# Minibinder substitutions against a Pseudoalteromonas HTH iclR-type domain-containing protein

Target sequence: MNSQYTSDQIQRVLRLVELMAGHEIEGIEPNQLASELQTSKADVTRLLANLSQAGWAERLPANEKRWRLHKKLVQLSNTVDHNMKTVLRNLQIERNNYSVLG

Starting binder, 92 residues: SSFVVLSEEQKEYAIKNFNILKELEEEKKEEGDELEVEILKALIERLRELMEKNGVSEDDFAEISEEERKSLRKSLKEFVSGIKEIVESNNQ

In silico complex, binder last:
């Protein structure tokens, strides 16, 4: 097993989840995720499909271009890793100071 | 790359999760599950960095009840398992 390649894959999954956190209502488009991860839309689409297969992500029903974290993963984060959920939400607030108001 | 400020309650949870992740890492090393060990290492490192930025030492103490320990272990194992599945699918 290539340890460096495996570590990079794990970090990509964690970063993708981090970026999607806080967009549970409006979802986020693959193009924006690709820009944030500095990778291709094709790469992001494959990662999202893999998350979806694991039950961690889904397309937004009202706008299929957008994706959000599945309720299953959100509930798991609440139960197990309260600090990780809080970290993810606080990152979203720091990135956009108006997220609390709007 | 963002800096997160933790409340005192959040610092306590960080210590608890850190301790349980370390326990799980040792167990998976003994079982020989290389992928789960790498996942646990990644989670431990991300949490360690967050704790350090908030002035929390990995040697700080937080009491974990037996019920709390069972719940955290179960949920953290499920989280690791999910990451493992995603990584394995991505390698196909």
């Amino acid at each position: 097993m290539n340890s460096q390649y495996t570590s990079d894959q794990i970090q990509r999954v964690l970063r993708l989840v981090e970026l999607m956190a806080g967009h549970e209502i409006e979802g986020i488009e693959p193009n924006q995720l690709a820009s944030e991860l500095q990778t291709s839309k094709a790469d992001v689409t494959r990662l999202l499909a893999n998350l979806s297969q694991a039950g961690w992500a889904e397309r937004l029903p009202a706008n299929e271009k957008r994706w959000r974290l599945h309720k299953k993963l959100v509930q798991l984060s609440n139960t197990v890793d309260h600090n990780m959920k809080t970290v993810l939400r606080n990152l979203q607030i720091e990135r956009n100071n108006y997220s609390v108001l709007g | 790359s963002s800096f997160v400020v933790l409340s005192e309650e959040q610092k306590e949870y960080a210590i608890k999760n850190f301790n349980i992740l370390k326990e799980l890492e040792e167990e998976k090393k003994e079982e020989g599950d290389e992928l789960e060990v790498e996942i646990l290492k990644a989670l431990i490192e991300r949490l360690r960095e967050l704790m350090e930025k908030n002035g929390v030492s990995e040697d700080d103490f937080a009491e974990i009840s037996e019920e709390e320990r069972k719940s955290l272990r179960k949920s953290l194992k499920e989280f690791v398992s999910g990451i493992k599945e995603i990584v394995e699918s991505n390698n196909q």

The site on this helix-turn-helix protein is largely helical. It combines nonpolar target residues, including Ile10, Val13, Leu14, Trp56, Leu73 and Leu76, with polar ones such as Gln9, Gln11 and Asn50. The starting binder meets it mainly through its second and third helices.

All structures and effects described here are predictions from modelling, with no experimental testing behind them. Each candidate carries substitutions in the binder and is compared with the best design so far, from which it is made.

## Leu50 to Val, Ile86 to Met

Changing Leu50 to Val and Ile86 to Met is predicted to diminish binding. Binder position 50 makes no steady contact either way. In helix 3, Ile86 touches the target's Val13, Asn50, Leu51, Ala54 and Trp56, whereas Met keeps only Val13 and Leu51. The binder shifts and loses its other Trp56 contacts, suggesting that branched Ile fits better than flexible Met.

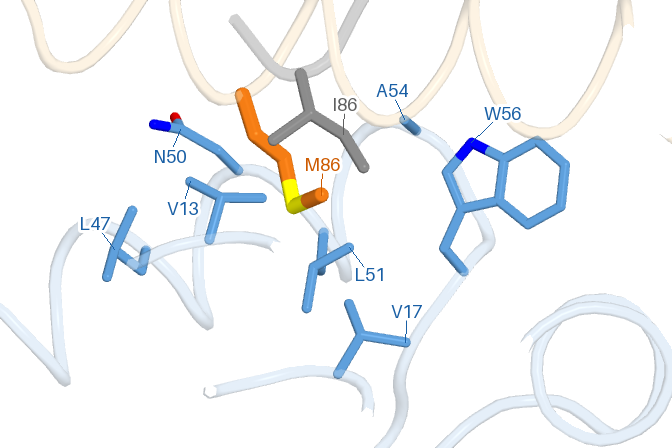
Ile86 to Met near target Val13, Leu51 and Trp56, with the old side chain gray, the new one orange and target residues blue. The close-ups each come from a single predicted structure, whose polar contacts are dashed; a bond that most other predictions lack is treated as absent in the text.

## Phe3 to Ile, Gln10 to Ser, Phe79 to Ala

With Phe3 to Ile, Gln10 to Ser and Phe79 to Ala, the modelled interface deteriorates. The first two positions have little or no target contact. The helix 3 ring of Phe79 covers the target's Trp56, Leu73 and Leu76, but Ala only grazes Trp56 and the binder moves. Lost nonpolar burial is the likeliest cause.

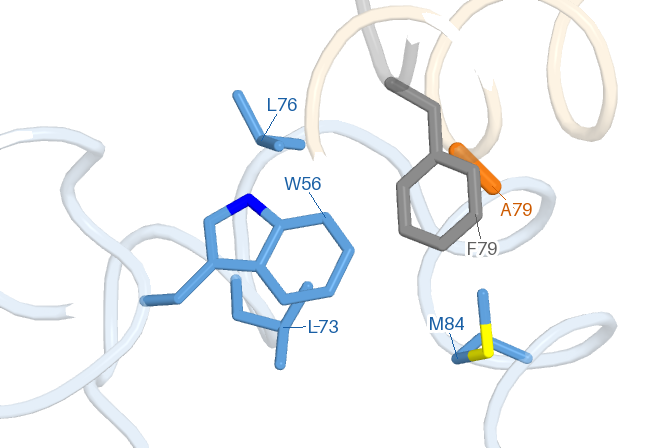
Phe79 to Ala beside target Trp56, Leu73 and Leu76.

## Ser2 to Lys, Leu76 to Val, Ile86 to Arg

Combining Ser2 to Lys, Leu76 to Val and Ile86 to Arg underperforms badly in silico, leaving no reliable binding arrangement. Binder Ser2 had no steady partner, and binder Leu76 lay against target Val80. Arg86 is the main suspect, since it brings a long, charged side chain to a mostly nonpolar pocket.

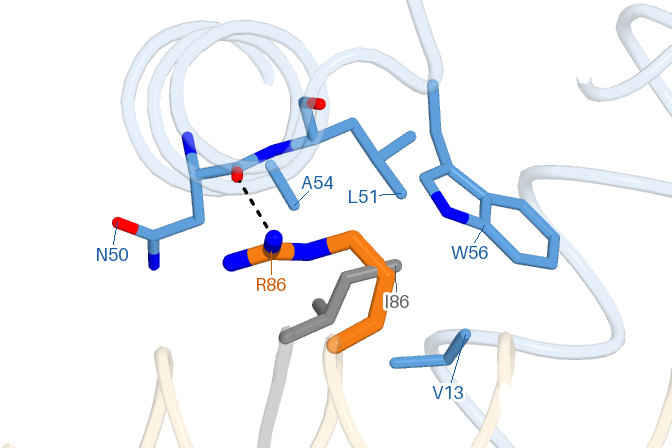
Ile86 to Arg with target Val13, Leu51 and Trp56.

## Phe79 to Pro, Asn90 to His

The modelled interaction gets weaker with Phe79 to Pro and Asn90 to His. In a shifted pose, His90 hydrogen-bonds to the target's Asp43, Arg46 and Asn50, where Asn bonded to Gln9 and Asn50. Pro79, however, only brushes target Trp56 and Leu76. Losing the ring, and perhaps distorting helix 3, may outweigh the new bonds.

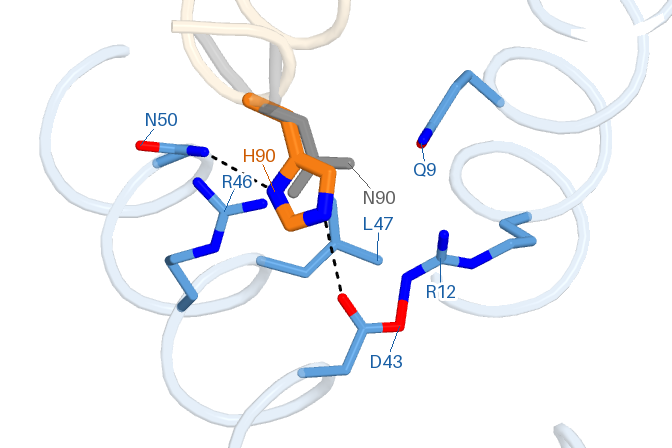
Asn90 to His among target Asp43, Arg46 and Asn50.

## Ala14 to Thr

Ala14 to Thr leaves predicted binding about the same. This helix 1 position goes from no steady contact to a hydrogen bond with target Asn83. An exposed bond may gain little over bonding to water.

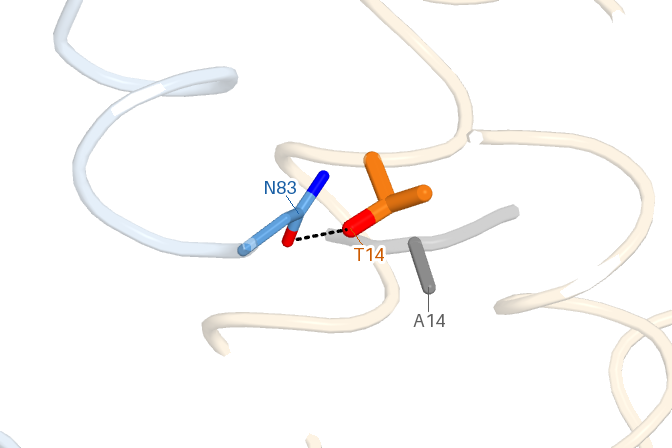
Ala14 to Thr beside target Asn83.

## Val5 to Leu, Gln10 to Ser, Ile39 to Phe

Together, Val5 to Leu, Gln10 to Ser and Ile39 to Phe are predicted to diminish binding sharply, and the binder cannot be placed with confidence. Binder Val5 and Gln10 had little or no target contact, while Ile39 in helix 2 rested on target Ile10. A bulky ring may not fit there, though its effect is not isolated.

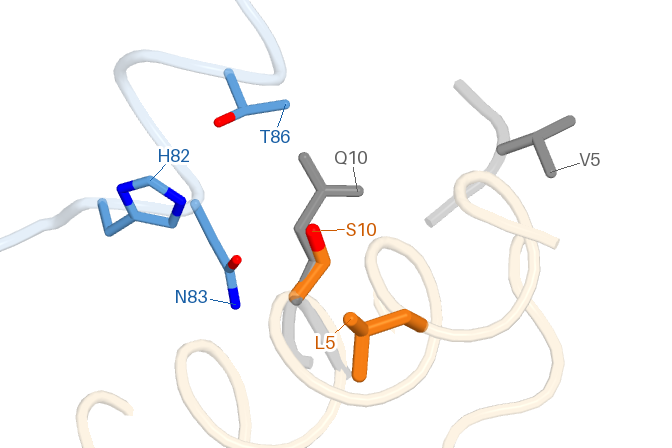
Gln10 to Ser and Val5 to Leu, overlaid on the earlier pose near target His82, Asn83 and Thr86.

## Glu34 to Lys, Ile83 to Leu, Asn91 to Leu

The candidate with Glu34 to Lys, Ile83 to Leu and Asn91 to Leu performs about equally in silico. Binder position 34 stays out of contact. Leu83 keeps the target's Leu14 and Trp56 and adds Val13, while Leu91 settles against target Tyr5 and Gln9. Binder Asn90 loses its hydrogen bond to Gln9, possibly offsetting the extra packing.

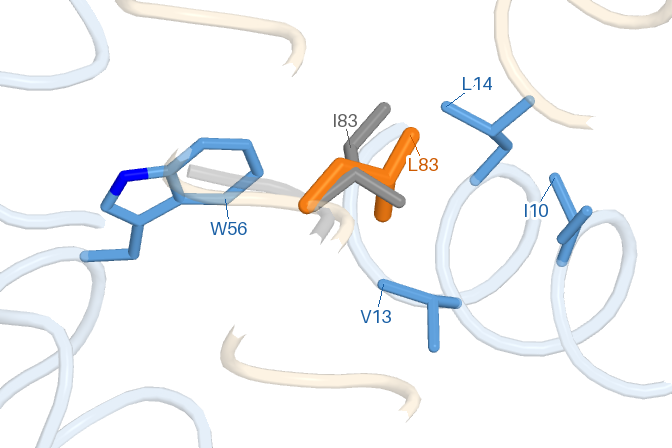
Ile83 to Leu with target Val13, Leu14 and Trp56.

## Leu43 to Asp

Leu43 to Asp makes the modelled interaction far weaker, with no dependable pose remaining. This helix 2 residue lay against target Leu14. Asp probably fails to replace that hydrophobic contact, and its charge is costly to bury.

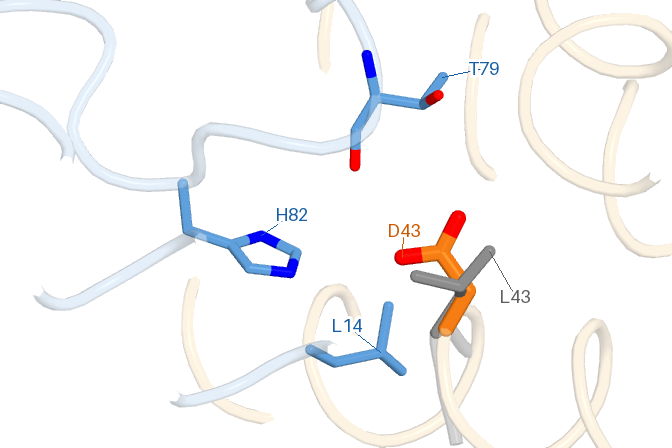
Leu43 to Asp near target Leu14, Thr79 and His82.

## Ala14 to Ile, Leu35 to Thr, Asn90 to Met

Predicted binding hardly changes with Ala14 to Ile, Leu35 to Thr and Asn90 to Met. Ile14 and Thr35 only skim the target. As the binder shifts, Met90 trades hydrogen bonds for packing against the target's Gln9, Val13, Leu47 and Asn50, suggesting that this position need not be polar.

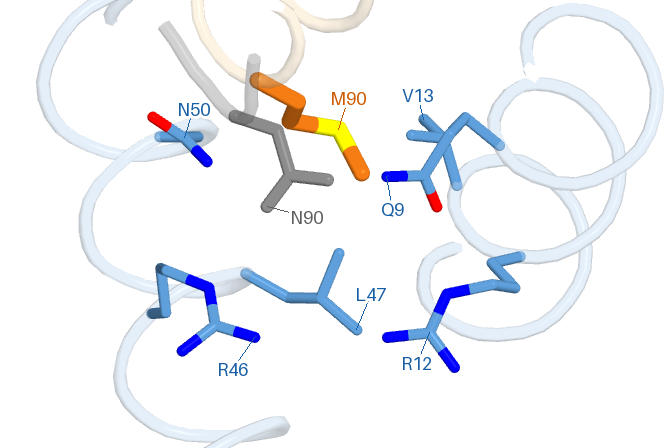
Asn90 to Met among target Gln9, Val13, Leu47 and Asn50.

## Ser75 to Ala, Asn90 to Leu

Ser75 to Ala with Asn90 to Leu is predicted to boost binding, giving a new best design so far. Ala75 sits against target Thr79 and Val80, which Ser only grazed. Leu90 gives up Asn's hydrogen bonds but contacts the target's Gln9, Arg46, Leu47 and Asn50, with a backbone hydrogen bond to Arg46. Binder Ser89 now bonds to Asn50. Both new residues favor helices and add nonpolar surface, so either could contribute.

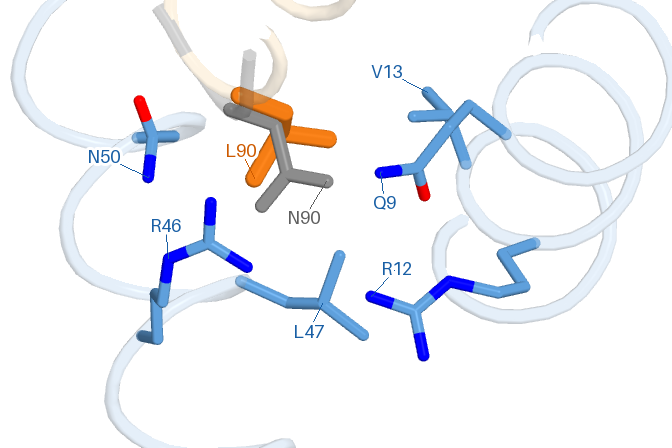
Asn90 to Leu among target Gln9, Arg46, Leu47 and Asn50.

## Ser2 to Thr, Glu85 to Ala

With Ser2 to Thr and Glu85 to Ala, the modelled interaction holds steady. Binder position 2 moves from brushing target Leu91 to brushing Glu94. Ala85 loses contact with target Ala54, and binder Leu90 stops packing against target Arg46, apparently at little cost.

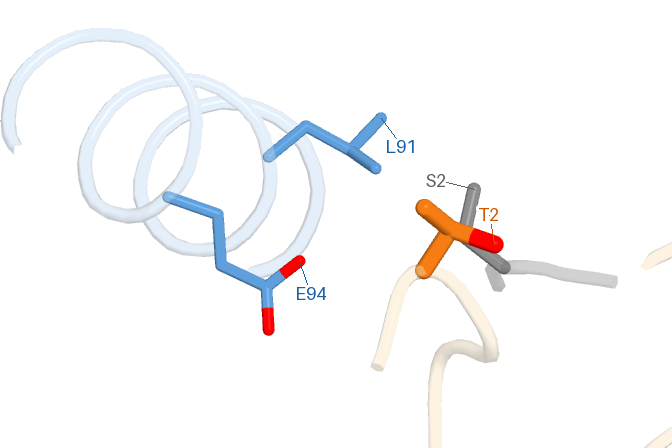
Ser2 to Thr near target Leu91 and Glu94.

## Tyr13 to Arg

Tyr13 to Arg outperforms the best design so far in silico and is carried forward. In the parent design, this helix 1 Tyr lies against target Asp81 and Asn83, whereas Arg lies against His82. No salt bridge appears, and the contacts do not explain the gain.

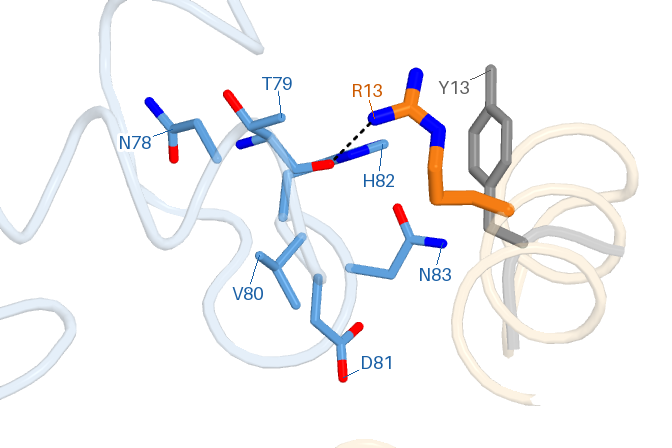
Tyr13 to Arg near target Asp81, His82 and Asn83.

## Asn17 to His, Val87 to Gln

The modelled interface deteriorates greatly with Asn17 to His and Val87 to Gln. His17 turns a glancing contact into packing against the target's Val80, Asp81 and Met84, with a hydrogen bond to the Val80 backbone. Gln87 keeps Val's contacts with target Gln9 and Ile10 and adds bonds to Gln9. These gains leave the loss unexplained, although burying polar groups may be costly.

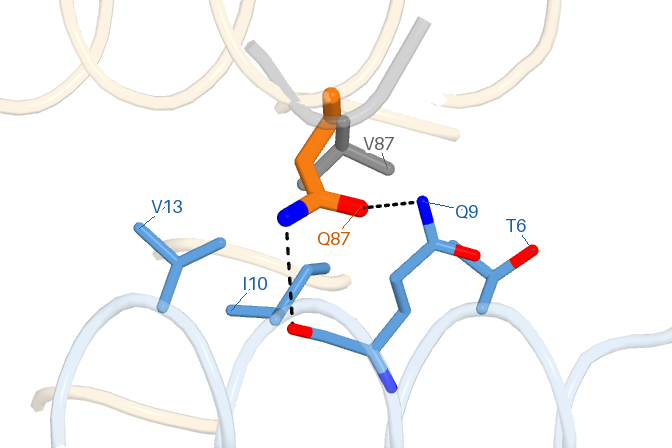
Val87 to Gln beside target Gln9 and Ile10.

## Ile39 to Leu

Ile39 to Leu underperforms by a wide margin in silico, and no trustworthy pose emerges. Leu matches Ile in size but branches farther from the backbone. The contact with target Ile10, or the binder's own packing, therefore seems sensitive to shape, which would also fit the earlier Phe result.

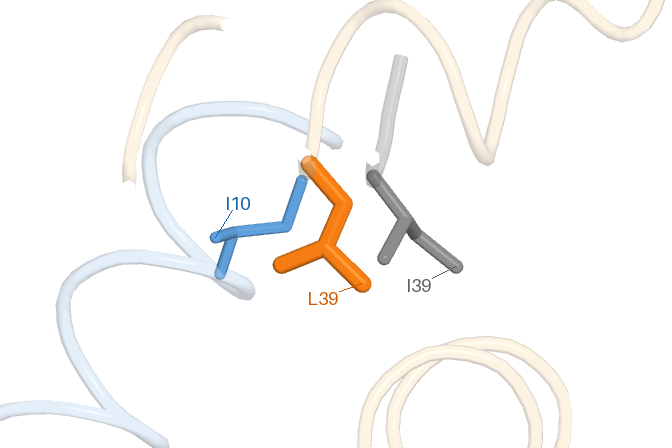
Ile39 to Leu beside target Ile10.

## Arg46 to Asn, Leu76 to Asn, Ser89 to Gly

The modelled interface improves with Arg46 to Asn, Leu76 to Asn and Ser89 to Gly, and all three are kept. Binder Asn46 retains the hydrogen bond to target Gln11 but loses the Leu14 contact and Glu18 salt bridge. Asn76 still touches target Val80, while Gly89 gives up the bond to target Asn50.

The binder repositions, bringing its Phe79 onto target Leu14 and Met84 and its Glu34 onto target Met1, though its Val87 leaves Gln9. Less bulk may allow better seating, but no single substitution can be credited.

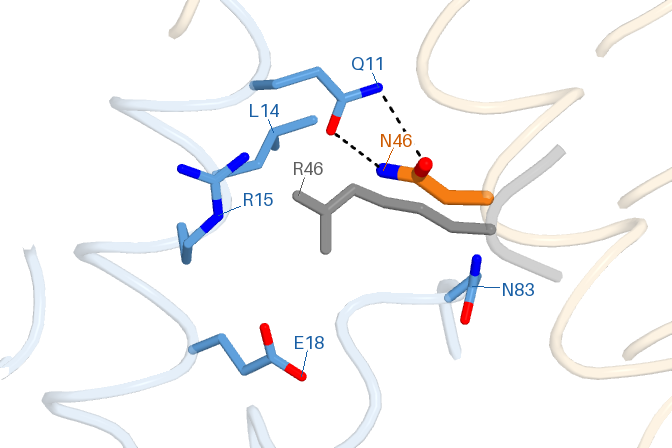
Arg46 to Asn near target Gln11, Leu14 and Glu18.

## Glu85 to Lys, Gly89 to Ser

Glu85 to Lys with Gly89 to Ser is predicted to diminish binding. Lys85 keeps the contact with target Ala54, and Ser89 restores the hydrogen bond to target Asn50. The charge reversal or the added bulk could be responsible, but the contacts do not settle it.

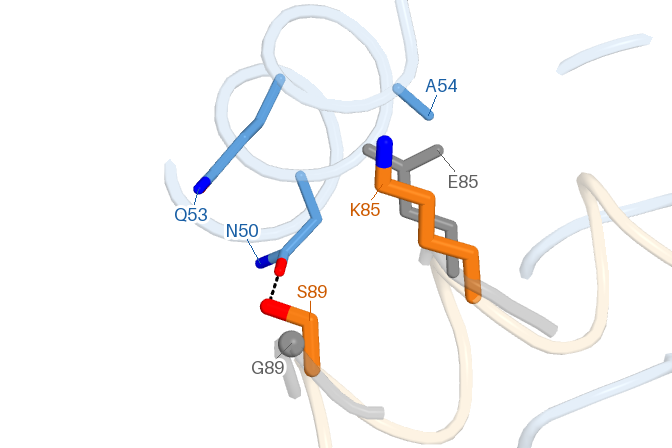
Gly89 to Ser and Glu85 to Lys near target Asn50, Gln53 and Ala54.

## Glu85 to Met

Glu85 to Met makes no real difference to the modelled interaction. Both side chains lie against target Ala54, so a negative charge seems unnecessary here.

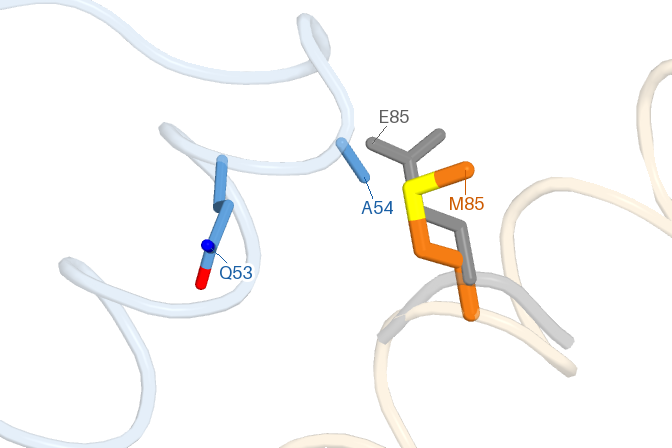
Glu85 to Met beside target Gln53 and Ala54.

## Gly89 to Gln

With Gly89 to Gln, the modelled interaction gets weaker. Gly only grazes target Arg46 and Asn50, while Gln reaches Gln53. The binder shifts and its Phe79 loses target Met84, suggesting that a side chain here disturbs packing farther along helix 3.

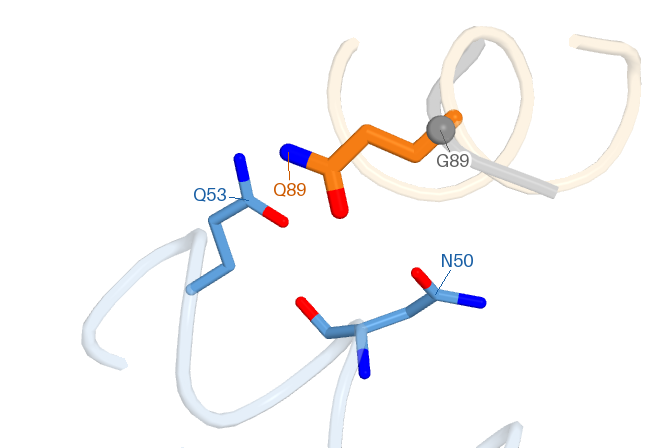
Gly89 to Gln near target Asn50 and Gln53.

## Glu38 to Lys, Asn46 to Leu, Leu90 to Glu

Combining Glu38 to Lys, Asn46 to Leu and Leu90 to Glu greatly diminishes predicted binding. Lys38 leaves target Met1 and Thr6, merely brushing Ile10. Leu46 cannot keep the hydrogen bond to target Gln11 and meets target Val87 and Leu91 instead. Glu90 bonds to target Asn50 but loses Arg46 and places a charge beside Leu47. Binder Phe79 also loses target Leu14. Any of these could contribute.

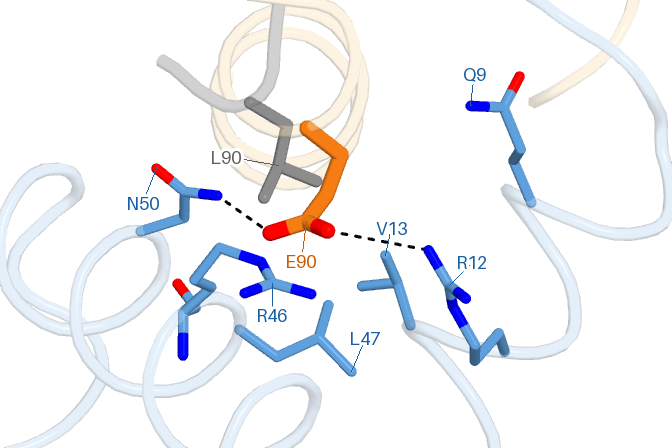
Leu90 to Glu among target Arg46, Leu47 and Asn50.

## The resulting design

The overall best design carries Tyr13 to Arg, Arg46 to Asn, Ser75 to Ala, Leu76 to Asn, Ser89 to Gly and Asn90 to Leu. It far outperforms the starting binder in silico, with a confidently predicted interface.

Final sequence: SSFVVLSEEQKERAIKNFNILKELEEEKKEEGDELEVEILKALIENLRELMEKNGVSEDDFAEISEEERKSLRKANKEFVSGIKEIVEGLNQ

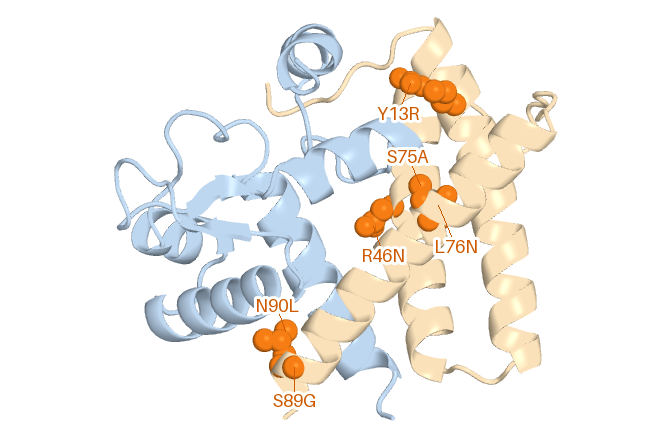
The final complex, with the target pale blue, the binder pale orange and side chains that differ from the start as orange spheres.

## What this target wants from a binder

The predictions favor a well-fitted nonpolar core. From helix 2, binder Ile39 meets target Ile10 and binder Leu43 meets target Leu14. From helix 3, Phe79 spans the target's Leu14, Trp56, Leu73, Leu76 and Met84, with Ile83 also against Leu14 and Trp56. Binder Ile86 fills the pocket around target Val13, Leu51 and Trp56.

Around that core, the favored binder has Leu90 against target Leu47, small residues at 75 and 89, Arg at 13, and Asn46 bonding to target Gln11. Apart from Arg13, these arrived in combinations, so their individual value is less certain. Binder position 85 tolerates Met and apparently Ala.

The predictions argue against charge at binder position 43, and probably at 86 and 90. They also disfavor reshaping Ile39, removing the Phe79 ring or putting a long side chain at 89. Extra hydrogen bonds alone are no reliable guide to stronger predicted binding.